Side-chain preferences of a nanobody modelled against Pantoea TolA

The target is a cell envelope integrity protein from Pantoea that contains a TolA C-terminal domain. The site addressed here combines a helix, the loop and short helix preceding it, and a strand that runs into the C-terminal tail.

The target sequence is: MKKTLTFICLILLAGCQTHTKQTPGKALSFPTALEIKNQCESETPQQVGSRELHVWMCQSVTAIESRFFDADKYQGKTCDIVITQPLGMQPTNVNAEGGDPALCTVALEATEQAINSGTFPMRPATLKDKFILHFAPEGG

The starting binder is a nanobody with this sequence: EVQLVESGGGLVQAGGSLRLFCAASGFTVSGQNMAWLRQAPGKRREWVALIYGRAISFYADSVKDRFTISRDNAKNTVSLQMNSLKPEDTAIYFCARNEGSSGILWGQGTQVTVSS

Here is the predicted structure of the unmutated complex.
């Protein structure tokens, strides 16, 4: 008697289980992509320039700076983070190009975490595929 | 009580440099979304440089690599260093604080004129 086919169907029904990727336990500590989008859309003025670009700037900064700690340690330092992001995609390349080595390390790390968590926004068509984030943390 | 006051504008030859200053009173510039915008005659006001949050700056393509926005928390100022100036940079330059859906707090502007 062939009984082997019966239990295979039951295995497939378990496909919705919560063995998700390690969703960071920081959903309450880090804002979600939707929360960032809603905040930035409500906070961006209707005037001047491309609103879509300003919303994107707000979203990218919010995602990155939520992962960028100890900004005051780097007062007076700078770092350029160069991002390549094709339209409709997440960034495909992120490099630090010039600046303070210690700041560039943490800036790159914060940027990569924003991308890997899915909180970094899709870019508007008005932004070129390759662009620079200039890190210059506030000094006292 | 809350104000932004720009200074440092003037007449400069093409290829020259200027530094604009924006003095804030009634609030601290630290951690604020601050911007420089400009308005050329007969054109709408356009953004030039932004400093968002505590660390990250953005530049319009037309000024990238020539202009630098910076913040001095001790003096409570935001500045715009403008190098390699072109006649197309002639405009009234405004400092601004982005207040979200409440709008924008503006300074009164400072004139920059770049002659050939």
């Amino acid at each position: 008697m062939k009984k082997t086919l019966t239990f295979i169907c039951l295995i497939l029904l378990a496909g919705c289980q919560t063995h998700t990727k390690q969703t960071p336990g920081k959903a309450l500590s880090f804002p979600t992509a939707l929360e960032i989008k809603n905040q930035c859309e409500s906070e961006t003025p209707q005037q001047v320039g491309s609103r879509e670009l300003h919303v994107w700037m707000c979203q990218s900064v919010t995602a990155i700076e939520s992962r960028f700690f100890d900004a005051d340690k780097y007062q007076g330092k700078t770092c350029d983070i160069v991002i390549t992001q094709p339209l409709g995609m997440q960034p495909t390349n992120v490099n630090a190009e010039g600046g303070d080595p210690a700041l560039c390390t943490v800036a790159l790390e914060a940027t990569e975490q924003a991308i890997n968590s899915g909180t970094f926004p899709m870019r508007p068509a008005t932004l070129k595929d390759k662009f620079i984030l200039h890190f210059a943390p506030e000094g006292g | 009580e809350v104000q932004l006051v720009e200074s440092g504008g003037g007449l400069v030859q093409a290829g020259g440099s200027l530094r604009l200053f924006c003095a804030a009173s009634g609030f601290t510039v630290s951690g604020q979304n601050m911007a420089w915008l400009r308005q050329a005659p007969g054109k709408r006001r356009e953004w030039v440089a932004l400093i968002y949050g505590r660390a990250i700056s953005f530049y319009a393509d037309s000024v990238k690599d020539r202009f630098t926005i910076s913040r001095d928390n001790a003096k409570n100022t935001v500045s715009l260093q403008m190098n390699s100036l072109k006649p197309e940079d002639t405009a009234i330059y405004f400092c601004a604080r982005n207040e979200g859906s409440s709008g924008i707090l503006w300074g009164q502007g400072t004139q920059v004129t770049v002659s050939s």

Each chain is numbered sequentially, without an antibody numbering scheme. All structures and binding effects described here are computed, and would need confirming by experiment.

Initially, the binder's CDR2 lies along the target helix from Trp56 to Glu65 and pairs with the backbone at His134, Ala136 and Glu138, while CDR3 reaches the target's Glu43 and Pro45. Each mutant is compared with its parent, the best design so far, which is replaced only by a predicted improvement.

The Ile56Tyr/Ser101Leu mutant is predicted to perform worse than the parent. The binder's Ile56 packs against target Val61, Ile64 and Phe135, whereas Ser101 only grazes Ser42 and Glu43. Tyrosine may be too bulky for the hydrophobic patch, but the mutant cannot be placed reliably and neither mutation is isolated.

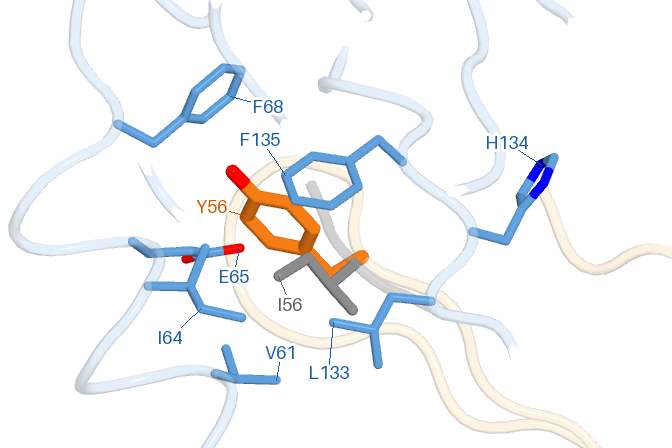
Ile56Tyr laid onto the parent's pose near Val61, Ile64 and Phe135, with the old side chain gray, the new one orange and target residues blue. Dashes in these pictures mark polar contacts in a single prediction; the text counts only contacts that most of the models share.

The computed affinity conferred by Ser101Arg roughly equals that of the parent. Like serine, the arginine in CDR3 only brushes target Ser42, so its charge finds no partner in this setting.

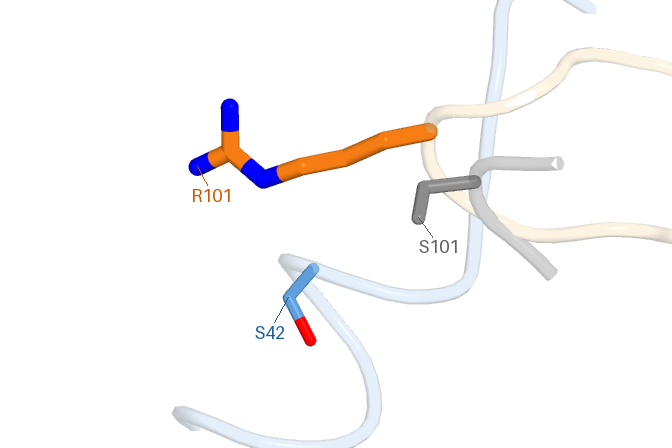
Ser101Arg beside target Ser42.

Carrying Ser30Ile/Ile56Val, the nanobody is predicted to be a weaker binder than the parent. Its Ser30 hardly reaches target Glu138, while valine at 56 offers one carbon fewer to the hydrophobic patch. Poorer filling is a plausible cause, although no dependable pose confirms it.

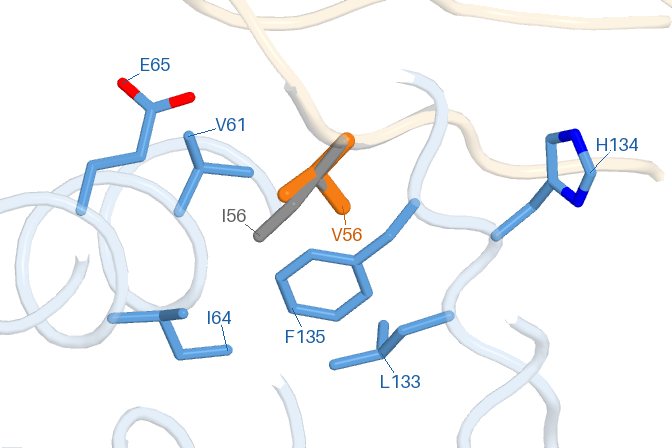
Ile56Val with target Val61, Ile64 and Phe135.

For Ile56Val/Phe58Asp/Tyr59Phe, the prediction is a large loss of affinity. In the parent, Phe58 rests on target Trp56, Met57, Val61 and Leu133, and Tyr59 on His134. The mutant's placement is uncertain, but putting a carboxylate on so nonpolar a surface probably compounds any cost of shortening residue 56.

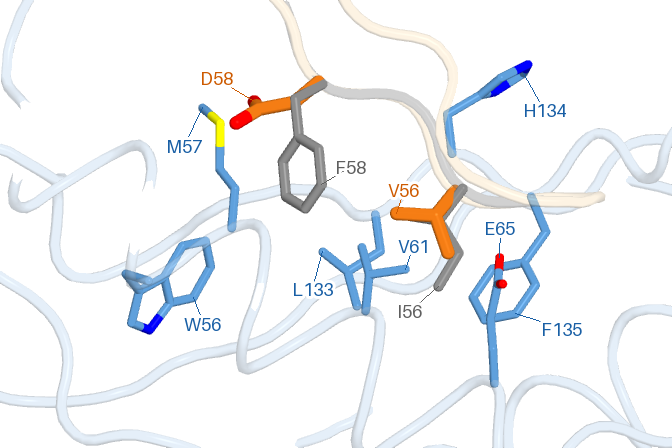
Phe58Asp and Ile56Val laid onto the parent's pose near target Trp56, Met57, Val61 and Leu133.

Against the target, Leu50Phe is modelled to perform on par with the parent. The ring keeps leucine's contact with target Met57 and adds His54. Elsewhere the binder's Gly100 loses its backbone hydrogen bond to Glu43, so gains and losses may cancel.

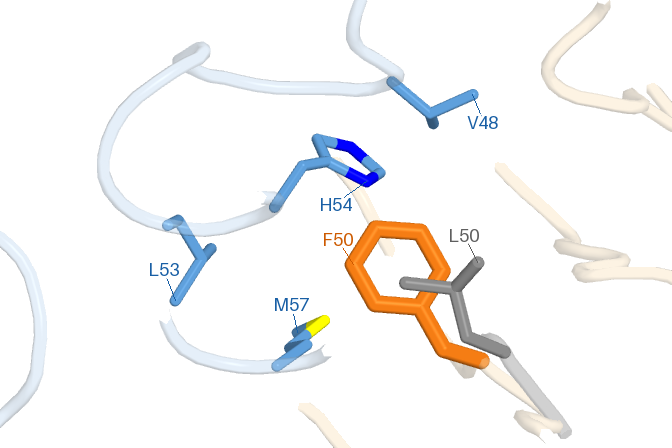
Leu50Phe against target His54 and Met57.

The predicted affinity of Gly53Asn/Gly100Gln trails that of the parent. The binder's Gly53 sits near target Val61, Glu65 and Glu138, and Gly100 bonds to the backbone of Glu43. Side chains could crowd either spot or restrict the loops, but the modelled complex is too uncertain to tell.

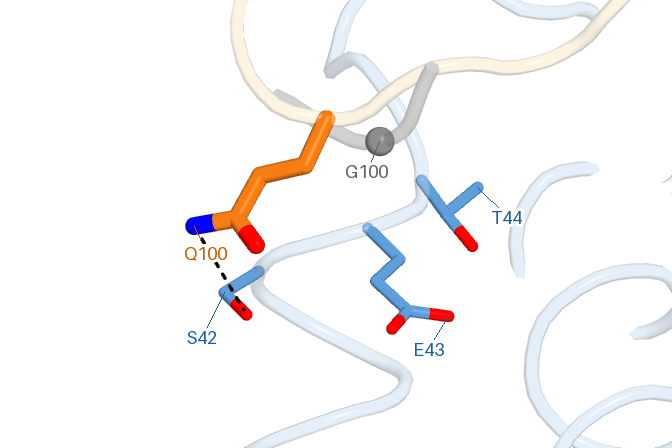
Gly100Gln near target Ser42, Glu43 and Thr44.

With Ala55Leu, the nanobody is expected to bind far more strongly, and this mutant becomes the parent. Leucine retains alanine's backbone hydrogen bonds to target Glu65 and Ala136 and its packing on Phe68 and Pro137, and now also packs against Glu65. The larger nonpolar side chain appears to fill space that a methyl group leaves empty, outweighing hydrogen bonds lost by the neighbouring Arg54.

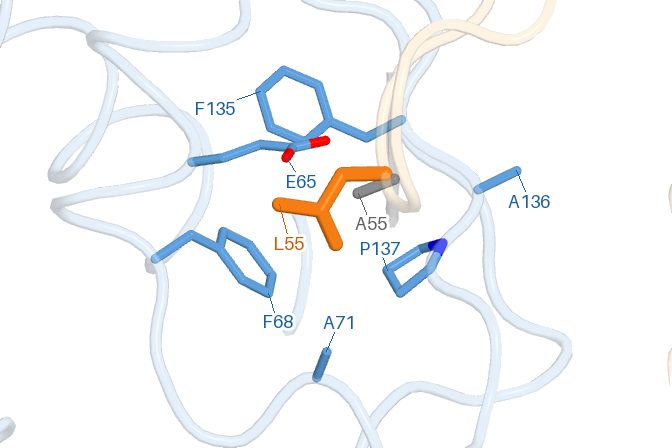
Ala55Leu among target Glu65, Phe68 and Pro137.

For Leu55Ala/Ser57Thr/Ser101Arg, a large drop in affinity is computed, and no convincing pose emerges. The binder's Ser57 pairs with target His134 through its backbone, which threonine could also do, and arginine at 101 was neutral earlier. Giving up the leucine's packing is therefore the likeliest explanation.

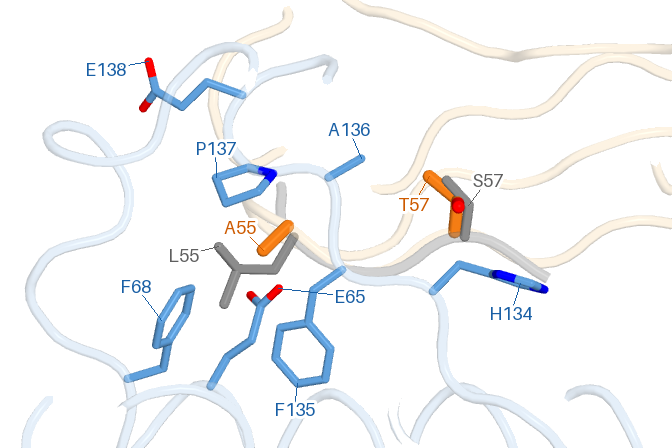
Leu55Ala and Ser57Thr along target Glu65, Phe68, His134 and Pro137.

The Leu50Arg/Tyr52Asn/Ile56Arg mutant is predicted to perform far worse than the parent. Although Leu50 has no steady contact in this parent, Tyr52 packs on target Cys58 and Val61, and Ile56 on Val61, Ile64, Leu133 and Phe135. Charged and polar replacements presumably suit this surface poorly, and the mutant finds no reliable position.

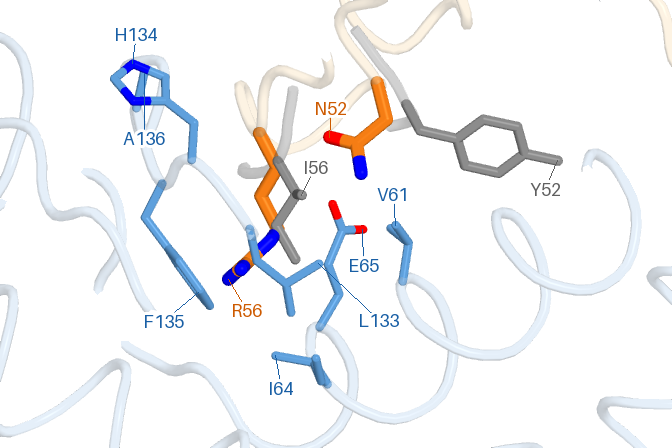
Ile56Arg and Tyr52Asn laid onto the parent's pose near target Val61, Ile64 and Phe135.

The modelled affinity conferred by Asn98Phe exceeds that of the parent, and the mutation is carried forward. Asparagine barely reaches target Glu43, whereas phenylalanine packs on Pro45 and His54, whose rings are good partners for an aromatic side chain. The binder's Ser101 also gains a backbone hydrogen bond to Ser42, suggesting that CDR3 settles closer.

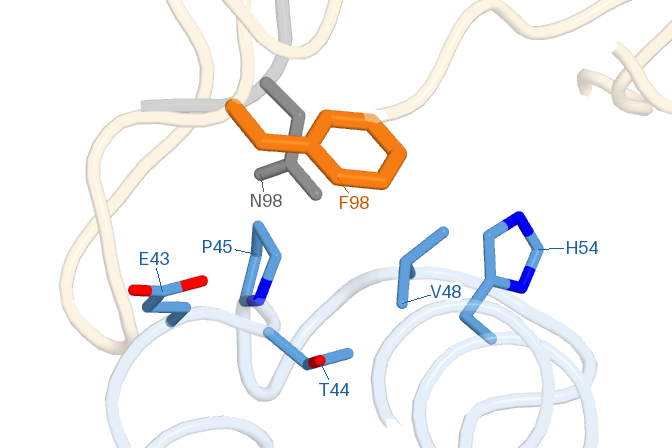
Asn98Phe with target Pro45 and His54.

Carrying Asn33Lys/Arg54Phe/Ser101Arg, the nanobody is predicted to be a stronger binder, and all three mutations enter the parent. Lys33 forms a salt bridge with target Glu43, which asparagine only grazed. Phe54 keeps the backbone hydrogen bonds to Glu65 and Glu138 and adds packing on both and on Ala71. Arg101 retains backbone bonds to Ser42 and Gln46 and gains a hydrogen bond to the backbone of Glu41, despite the like charge of nearby target Arg51. The gain cannot be assigned to any one mutation.

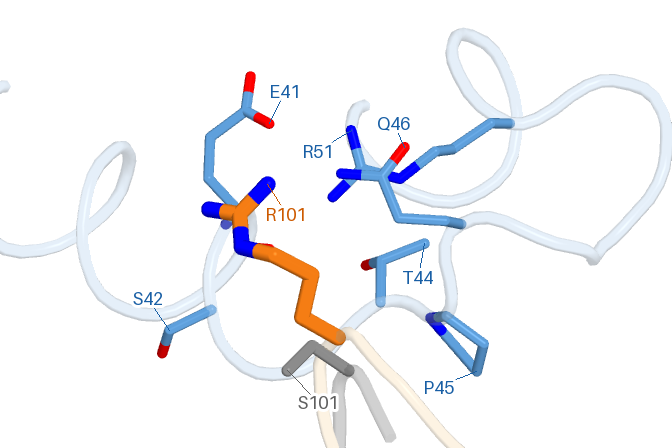
Ser101Arg near target Glu41, Ser42, Gln46 and Arg51.

For Lys33Asp/Tyr59Gly/Phe98Tyr, the prediction is essentially no change in affinity, so the parent stays. Asp33 lies unfavorably close to target Glu43 but forms a salt bridge with Lys2. Tyr98 keeps the ring packing, extends it to Val48 and hydrogen bonds to His54, while Gly59 gives up only a marginal contact with His134. These effects may offset one another, and the Glu43 salt bridge seems replaceable.

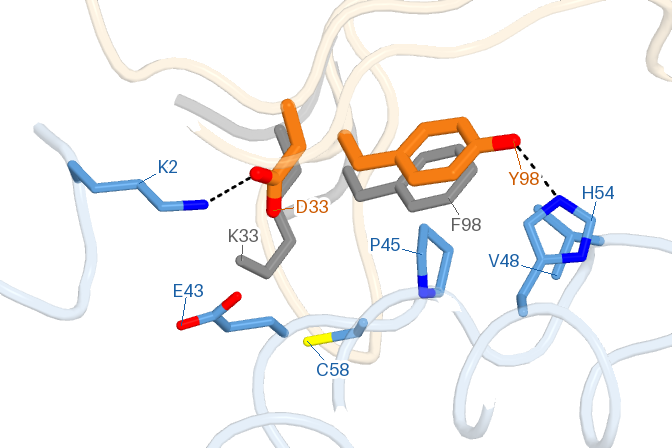
Phe98Tyr and Lys33Asp with target Lys2, Glu43, Pro45, Val48 and His54.

Against the target, Lys33Trp/Gly100Glu is computed to perform far worse than the parent. Tryptophan trades the salt bridge for packing on target His54 and Cys58, while the binder's Trp47, Leu50 and Tyr52 lose contacts with His54. Glu100 presses on Ser42 and the acidic Glu43, which glycine only skirted. Both crowding and charge repulsion may contribute.

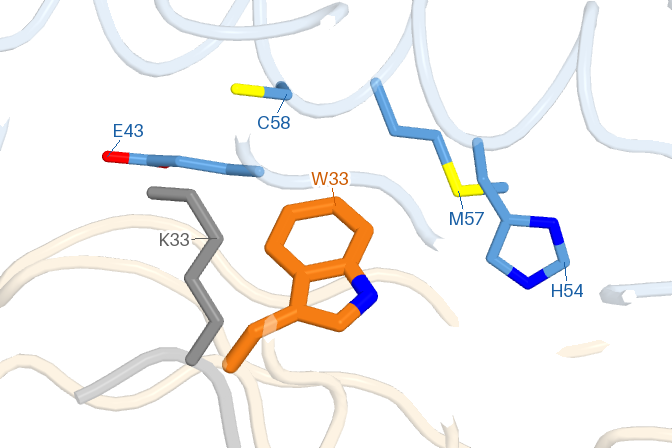
Lys33Trp near target Glu43, His54 and Cys58.

The expected affinity of Phe54Thr/Gly100Ser/Arg101Asn falls far below that of the parent. Thr54 preserves the backbone hydrogen bonds but loses the ring's packing on target Glu65, Ala71 and Glu138. Asn101 loses the bonds to Glu41, Ser42 and Gln46, and Ser100, like glycine, makes little contact. The interface apparently loosens at both ends.

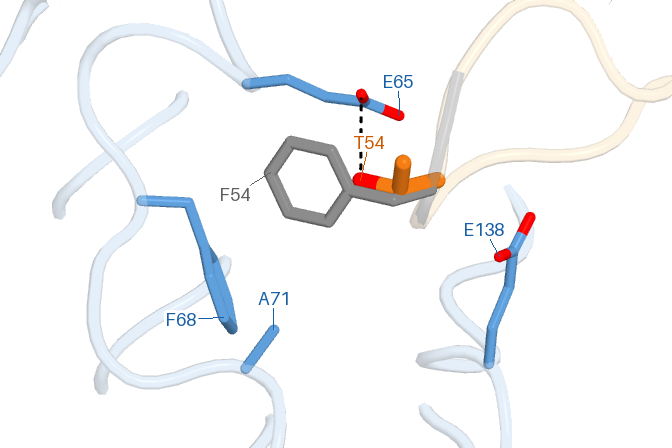
Phe54Thr with target Glu65, Phe68, Ala71 and Glu138.

With Ser57Pro, the nanobody is predicted to be a far weaker binder and cannot be positioned with confidence. The parent's Ser57 pairs backbone to backbone with target His134. Proline lacks an amide hydrogen and constrains the chain, so it probably disrupts this pairing along the strand.

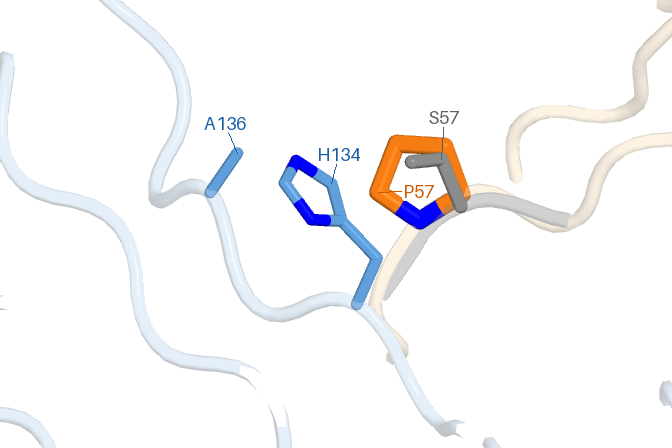
Ser57Pro laid onto the parent's pose beside target His134 and Ala136.

For Ile104Leu, the computed outcome is a loss of affinity. Isoleucine in CDR3 packs on target Pro45 and Gln47, but leucine keeps only Pro45, and some packing by the binder's Lys33, Leu50 and Phe54 also lapses. Since the two residues are isomers, the position of the branch appears to matter.

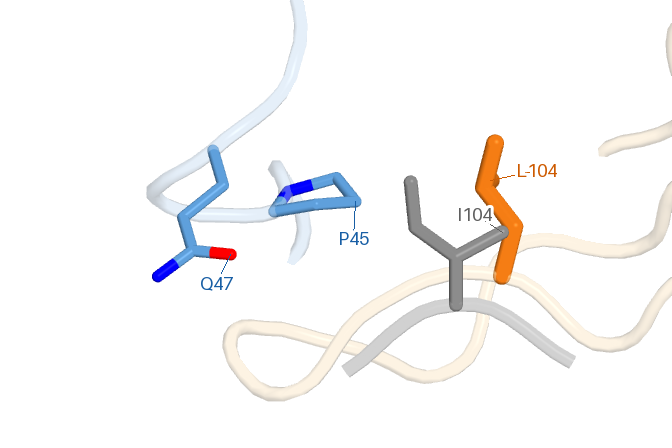
Ile104Leu with target Pro45 and Gln47.

The Val29Ile/Ser57Thr mutant is predicted to perform better than the parent and replaces it. Neither valine nor isoleucine at 29 makes steady contact with the target, and Thr57 keeps the same backbone bond to His134. The contacts do not explain the gain, though threonine's preference for extended backbones or better internal packing might.

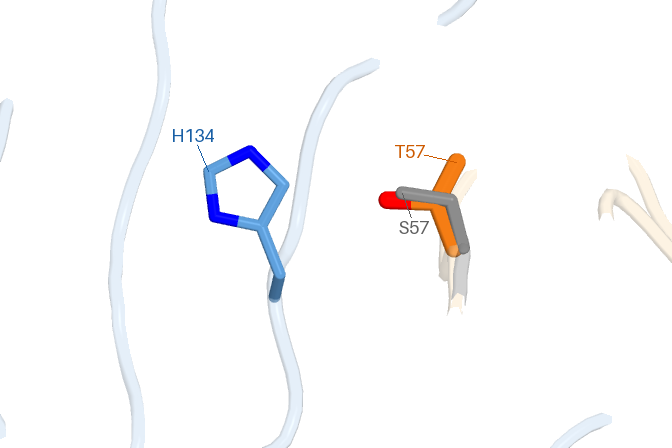
Ser57Thr beside target His134.

This last mutant, Val29Ile/Asn33Lys/Arg54Phe/Ala55Leu/Ser57Thr/Asn98Phe/Ser101Arg relative to the start, is the best design overall. Its interface is modelled with confidence, and its predicted binding is far stronger than that of the starting nanobody.

Its sequence is: EVQLVESGGGLVQAGGSLRLFCAASGFTISGQKMAWLRQAPGKRREWVALIYGFLITFYADSVKDRFTISRDNAKNTVSLQMNSLKPEDTAIYFCARFEGRSGILWGQGTQVTVSS

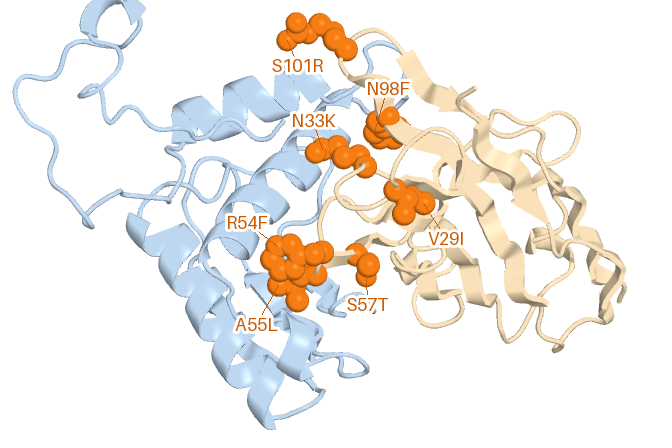
The final complex, with the target pale blue, the binder pale orange and side chains that differ from the start shown as orange spheres.

The predictions favor a binder whose CDR2 carries the interface by combining hydrophobic packing with backbone pairing. The clearest preference is for leucine over alanine at binder position 55, against target Glu65, Phe68 and Pro137. Isoleucine at 56 and aromatic rings at 52 and 58 cover the nonpolar face around target Val61, although they were changed only alongside other residues. Position 57 needs a backbone free to pair with His134, as serine or threonine provides.

In CDR3, the models favor an aromatic ring at 98 against target Pro45 and His54, and isoleucine at 104. Phe54, Lys33 and Arg101 are supported as a group, while position 50 accepts leucine or phenylalanine. The predictions argue against proline at 57, leucine at 104 and charge on the hydrophobic face. More tentatively, they discourage tryptophan at 33 and replacing Gly100, since every such mutant also carries other changes.